Designing a nanobody against an Imm59 family immunity protein

The target is an Imm59 family immunity protein from Lactococcus sp.

Target sequence: MKIKELREYVEDNNPYNELFSILSSSSLTSDQLRLDYKNNQYSVYMTSEKATAEGVQYFDEEPQAVDNFRVRWEAGLRAVKRRQV

Starting nanobody and first reference, numbered sequentially: QVQLVESGGGLVQAGGSLRLSCAASGRTFSDYAFGWFRQAPGKEREFVAAISRSEDFTYYADSVKGRFTISRDNAKNTVYLQMNSLKPEDTAVYYCAARPKKFFSEIPEKYAYWGQGTQVTVSS

This is the structural model for those sequences.
Amino acid sequence: MKIKELREYVEDNNPYNELFSILSSSSLTSDQLRLDYKNNQYSVYMTSEKATAEGVQYFDEEPQAVDNFRVRWEAGLRAVKRRQV
Amino acid sequence: QVQLVESGGGLVQAGGSLRLSCAASGRTFSDYAFGWFRQAPGKEREFVAAISRSEDFTYYADSVKGRFTISRDNAKNTVYLQMNSLKPEDTAVYYCAARPKKFFSEIPEKYAYWGQGTQVTVSS
């Protein structure tokens, strides 16, 4: 899965309109899953309710970063669904 | 276009198993990602399981994870849903759906083609 495909997948699997950022210049917002690329390295993390980066994981290569984001996105969807019920 | 026909539904006792089939006709079965959805009376259609175009990725609703397995056979133009350890709560009309994308979605509105459904009834 490539970054462009990941973005499409997340958009197509966002029934609760959860916030995310994939290679975006947007400011950090609360409770947002992010994939960033800076200084030749990928990072994947969830922002806190105070919009600070927490639990940042780093990857040298795109496939590993994309897979980490996808798995965390899917887990997050299940958590949101449980709160809605 | 693709046309989808589900089969394999029926009446089964709790704890039993069924295998649903979704036969696809038309061109280019291998260009589609597939999903299974179900609808119980008085409820909204809900996501069950999905498989990507390449079959490398599968995704399951929490309610069926570990009990249901989606698969595809490109030689037979068929998608399967193996349903084990069936519960009365699994009673529904099961629908197969297809989208001309590499990856699946859990959102029904993202699917272009739908079968007519097959009834699954799980008795206690």
């Amino acid at each position: 899965m490539k970054i462009k495909e990941l973005r499409e997948y997340v958009e197509d699997n966002n029934p609760y309109n959860e916030l995310f950022s994939i290679l975006s210049s947007s400011s950090l917002t609360s409770d947002q899953l992010r994939l960033d690329y800076k200084n030749n390295q990928y990072s994947v993390y969830m922002t806190s309710e105070k919009a600070t980066a927490e639990g940042v994981q780093y990857f040298d290569e795109e496939p590993q970063a994309v897979d980490n984001f996808r798995v965390r996105w899917e887990a997050g969807l299940r958590a949101v669904k449980r709160r809605q019920v | 276009q693709v046309q989808l026909v589900e089969s394999g539904g029926g009446l089964v006792q709790a704890g039993g198993s069924l295998r649903l089939s979704c036969a696809a006709s038309g061109r280019t079965f291998s260009d589609y990602a597939f999903g299974w959805f179900r609808q119980a009376p008085g409820k909204e259609r809900e996501f069950v399981a999905a498989i990507s175009r390449s079959e490398d990725f599968t995704y399951y609703a929490d309610s069926v994870k570990g009990r249901f397995t989606i698969s595809r056979d490109n030689a037979k133009n068929t998608v399967y849903l193996q349903m084990n350890s069936l519960k009365p709560e699994d009673t529904a009309v099961y629908y197969c759906a297809a989208r001309p994308k590499k990856f699946f979605s859990e959102i029904p509105e993202k699917y272009a083609y739908w079968g007519q459904g097959t009834q699954v009834t799980v008795s206690s």

All structures and binding changes here come from computation, and none from laboratory measurement.

Problem: Does Y59H/E106K, which alters the nanobody's CDR2 and CDR3, gain or lose affinity compared with the reference?

Solution: It loses predicted affinity. Neither design has a reliable pose on the target, so contacts cannot explain the loss, and the two mutations cannot be judged separately.

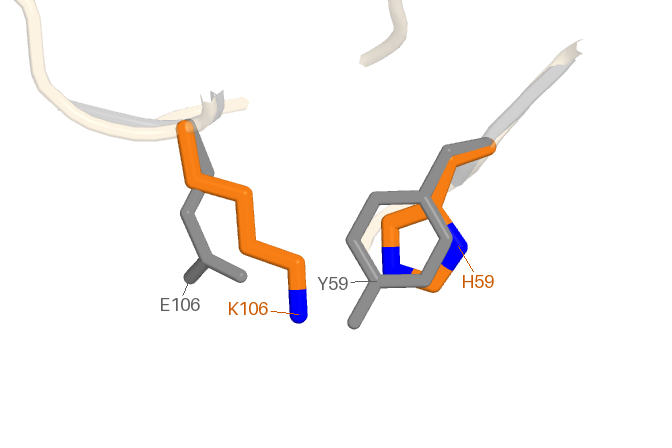
Y59H/E106K, with old side chains in gray overlaid on the new pose in orange, and no target residue (otherwise blue) near enough to draw. Each close-up shows one of several predicted models, with close polar atoms joined by dashes; the text goes by what most predictions agree on, which may be fewer bonds.

Problem: What would you expect F57D, in CDR2, to do to binding, if anything?

Solution: Probably weaken it, the prediction says. An aromatic ring gives way to a short acid, but the placement stays uncertain, leaving the cause unknown.

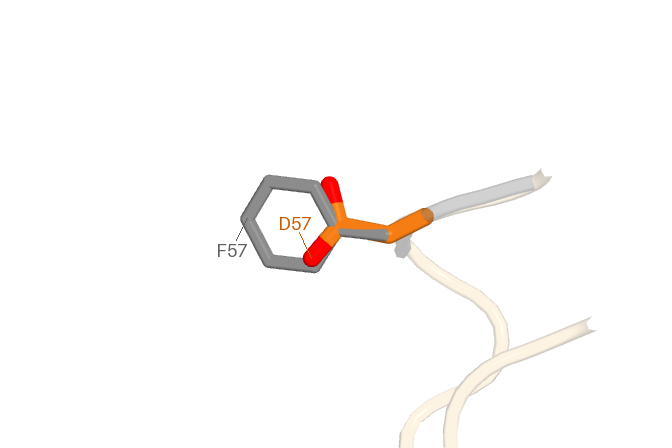
F57D, with the old binder overlaid on the new pose and no target residue within range.

Problem: Is S105P, in CDR3, a stronger binder than the reference?

Solution: No, it is predicted to be weaker. Proline removes a hydroxyl and restricts the backbone, though without a dependable pose we cannot say which matters.

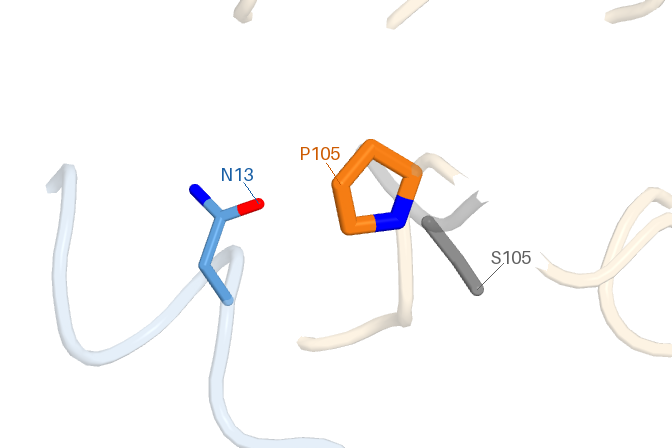
S105P near target Asn13, with the old binder overlaid on the new pose.

Problem: Is F104I, in CDR3, worth pursuing for binding?

Solution: No, it is modelled to bind worse. A branched side chain replaces a flat ring, and again there are no trustworthy contacts to compare.

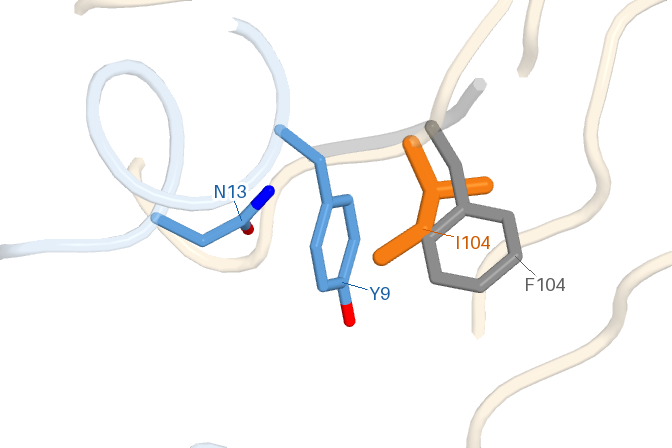
F104I with target Tyr9 and Asn13.

Problem: Does S105I gain or lose affinity?

Solution: It loses computed affinity. Isoleucine adds greasy bulk where serine is small and polar, and the nanobody's position remains unresolved.

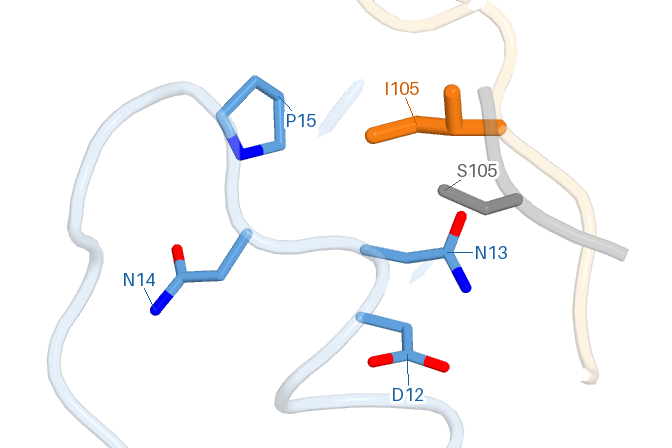
S105I with target Asp12, Asn13, Asn14 and Pro15.

Problem: What should Y59H alone do to binding?

Solution: It is expected to weaken it. The smaller, more polar ring is therefore unfavorable even without E106K, although the uncertain pose does not show why.

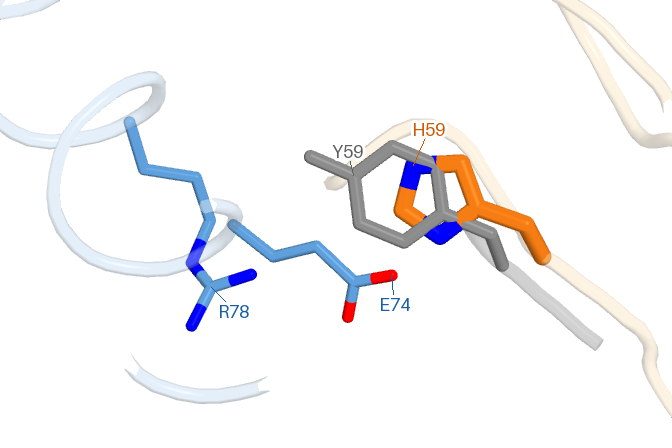
Y59H with target Glu74 and Arg78.

Problem: Is E106L a stronger binder than the reference?

Solution: Yes, far stronger in the prediction, and it becomes the reference. A confident pose appears, with the binder's Leu106 making a backbone hydrogen bond to target Asn13. Glutamate has the same backbone, so the side chain presumably helps indirectly: leucine may suit the neighborhood of target Pro15 and Leu77, and it removes a negative charge facing an acidic region.

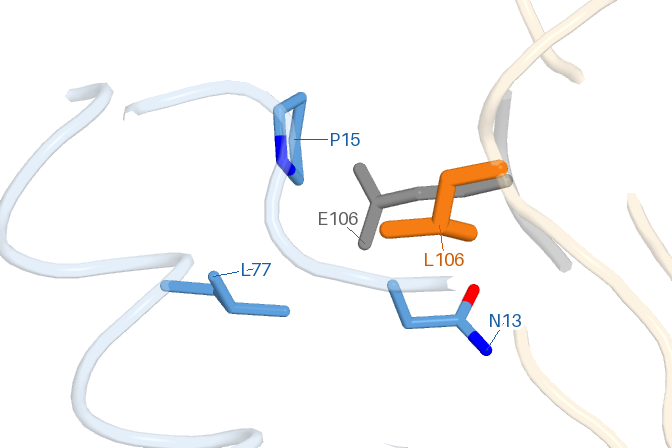
E106L with target Asn13, Pro15 and Leu77.

Problem: Is F104W worth pursuing?

Solution: No, its predicted binding is worse. The binder's Phe104 rests against target Tyr9 and forms a backbone hydrogen bond with Asn13. Tryptophan keeps the packing but loses that bond, and the binder's Phe57 also loses contact with target Arg70. The larger ring probably nudges the nanobody out of place.

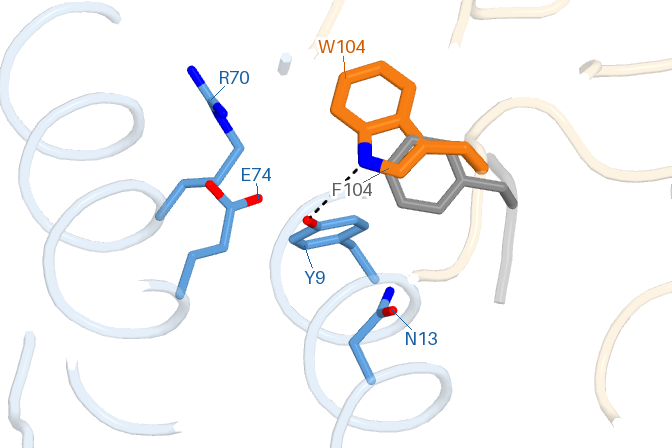
F104W with target Tyr9, Asn13, Arg70 and Glu74.

Problem: Does S105T gain or lose affinity?

Solution: It loses predicted affinity. Like serine, the binder's Thr105 hydrogen-bonds to the backbone of target Asp12, and it adds packing against that residue, so the contacts do not explain the loss. Since proline and isoleucine also fare worse, this position may need a small, unbranched side chain.

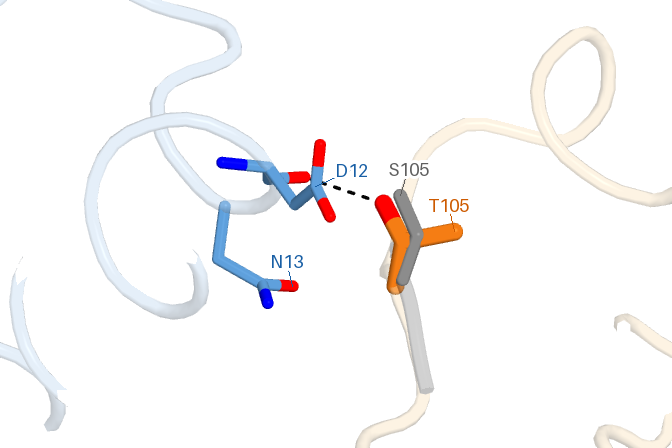
S105T with target Asp12 and Asn13.

Problem: What would you expect F104I to do now that Leu106 is present?

Solution: Weaken binding greatly, by the prediction. Where the binder's Phe104 engages target Tyr9 and Asn13, isoleucine leaves no reliable pose at all. Taken with the tryptophan result, this suggests that the site needs an aromatic ring of phenylalanine's size.

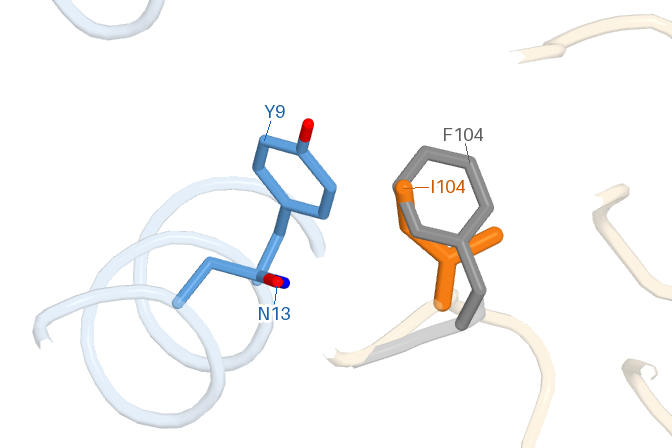
F104I overlaid on the earlier design's pose, with target Tyr9 and Asn13.

Problem: Is F57D, made on the current reference, a stronger binder?

Solution: Yes, it is computed to be far stronger, and it becomes the reference. The binder's Phe57 lies against target Arg70, whereas Asp57 forms a salt bridge with it. The same mutation is unfavorable in the starting design, so the charge pair probably pays only once Leu106 has helped settle the pose.

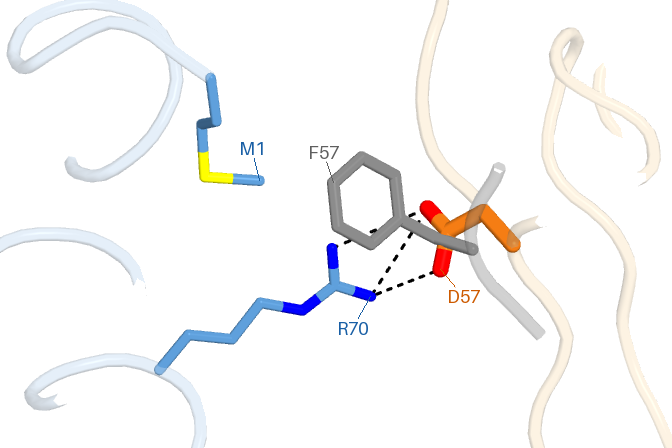
F57D with target Met1 and Arg70.

Problem: Is K102H, in CDR3, worth pursuing?

Solution: No, it is modelled to bind far worse. The binder's Lys102 packs against target Glu5 and makes a salt bridge to it, while histidine holds no lasting contact. Being shorter and mostly neutral, it likely lacks both the reach and the charge.

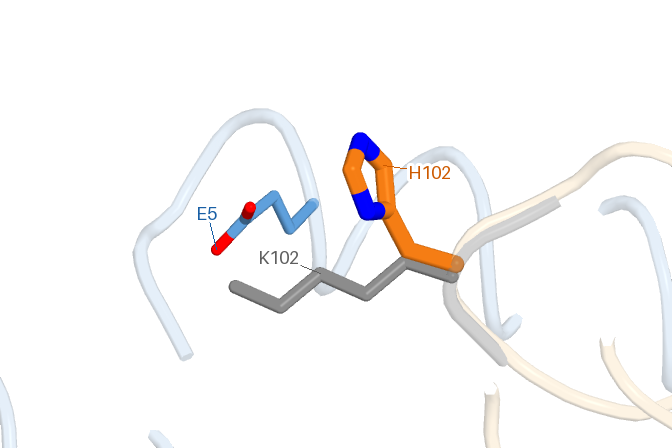
K102H with target Glu5.

Problem: Does F103D, in CDR3, gain or lose affinity?

Solution: It loses a great deal of predicted affinity. The binder's Phe103 nestles against target Met1, Glu5 and Tyr9, and with aspartate the pose becomes uncertain. The mutation removes a broad hydrophobic surface and may set one acid against another at Glu5.

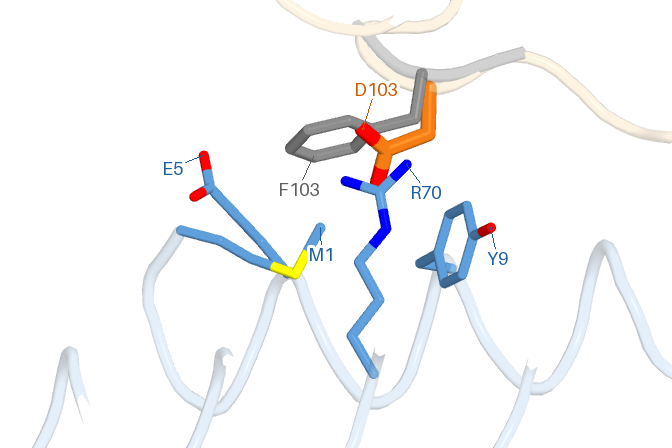
F103D overlaid on the earlier design's pose, with target Met1, Glu5, Tyr9 and Arg70.

Problem: What would you expect L106R/I107Q, both in CDR3, to do to binding?

Solution: Weaken it sharply, the model says. The binder's Arg106 retains the backbone bond to target Asn13. Its Gln107 touches target Pro15 as isoleucine does, and adds a hydrogen bond to the backbone of Asn14. Farther away, however, the binder's Tyr60 loses its backbone bond to target Arg78. Two polar side chains may fit poorly where hydrophobic ones sit, but we cannot divide the blame.

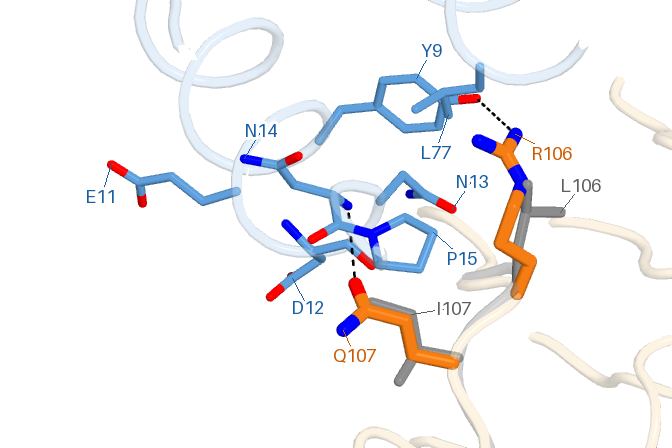
L106R/I107Q with target Tyr9, Glu11, Asp12, Asn13, Asn14, Pro15 and Leu77.

Problem: Is R99V, in CDR3, a stronger binder than the reference?

Solution: No, it is predicted to be far weaker. The binder's Arg99 forms a salt bridge with target Asp12, which short, uncharged valine cannot do. Confidence in the whole pose disappears, suggesting that this pair anchors the loop.

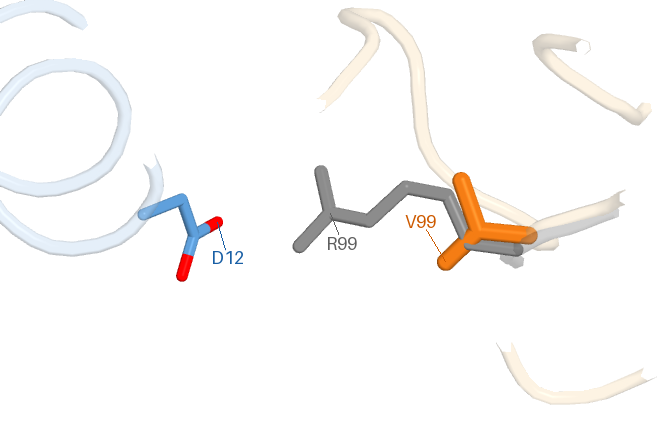
R99V with target Asp12.

Problem: Is D31T/L106I, in CDR1 and CDR3, worth pursuing?

Solution: Yes, it binds better in the prediction and becomes the reference. The binder's residue 31 has no steady contact with the target as either aspartate or threonine. Its Ile106 keeps the backbone bond to target Asn13 and gains packing against Pro15. That packing is a plausible cause, but neither mutation is tested alone.

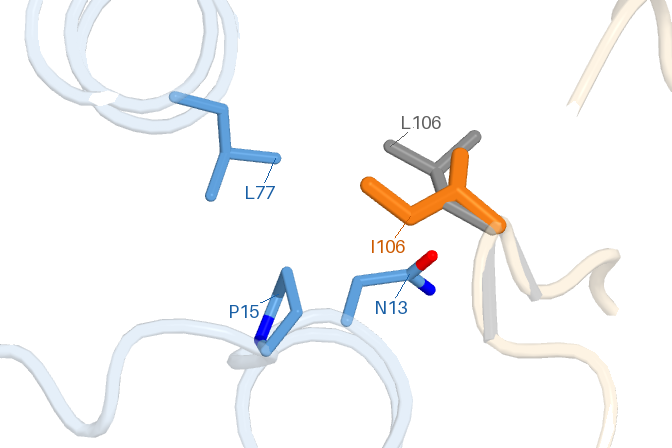
L106I with target Asn13, Pro15 and Leu77.

This reference is the best design overall. It carries D31T/F57D/E106I, has a confident modelled interface, and is predicted to bind far better than the start.

Final sequence: QVQLVESGGGLVQAGGSLRLSCAASGRTFSTYAFGWFRQAPGKEREFVAAISRSEDDTYYADSVKGRFTISRDNAKNTVYLQMNSLKPEDTAVYYCAARPKKFFSIIPEKYAYWGQGTQVTVSS

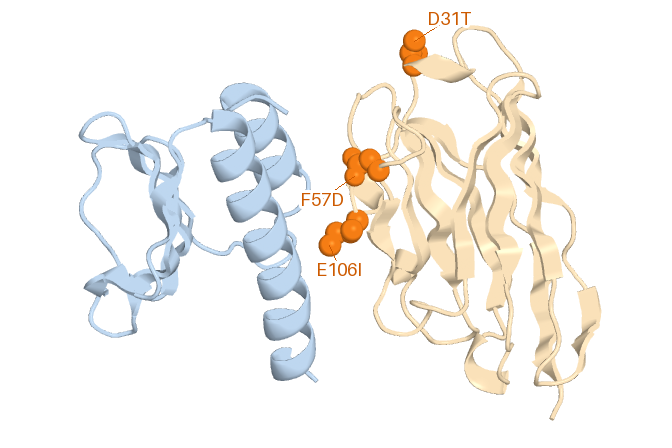
The final complex, with the target pale blue, the binder pale orange and side chains that differ from the start as orange spheres.

What does this target want from a binder? The predictions favor a CDR3 that meets its acidic helix with long, positive side chains: Arg99 and Lys110 for target Asp12, and Lys102 for target Glu5. They favor phenylalanines at binder positions 103 and 104 against target Tyr9, and a small serine at 105 bonding to the backbone of target Asp12. Hydrophobic residues suit binder positions 106 and 107, beside target Asn13 and Pro15.

On the target's basic side, the predictions favor acids. The binder's Asp57 pairs with target Arg70, provided the pose is already established, and its Asp62 pairs with target Arg78 and Arg82. The binder's Tyr59 lies against target Glu74 and Arg78, and its Tyr60 adds a backbone bond to Arg78. Binder positions 60, 62 and 110 are never varied, so their roles rest on the structure alone, as does a possible repulsion between the binder's Lys65 and target Arg78.

The predictions argue against removing the binder's positive charges at 99 and 102, replacing either phenylalanine at 103 and 104, enlarging Ser105, or putting charged and polar residues at 106 and 107.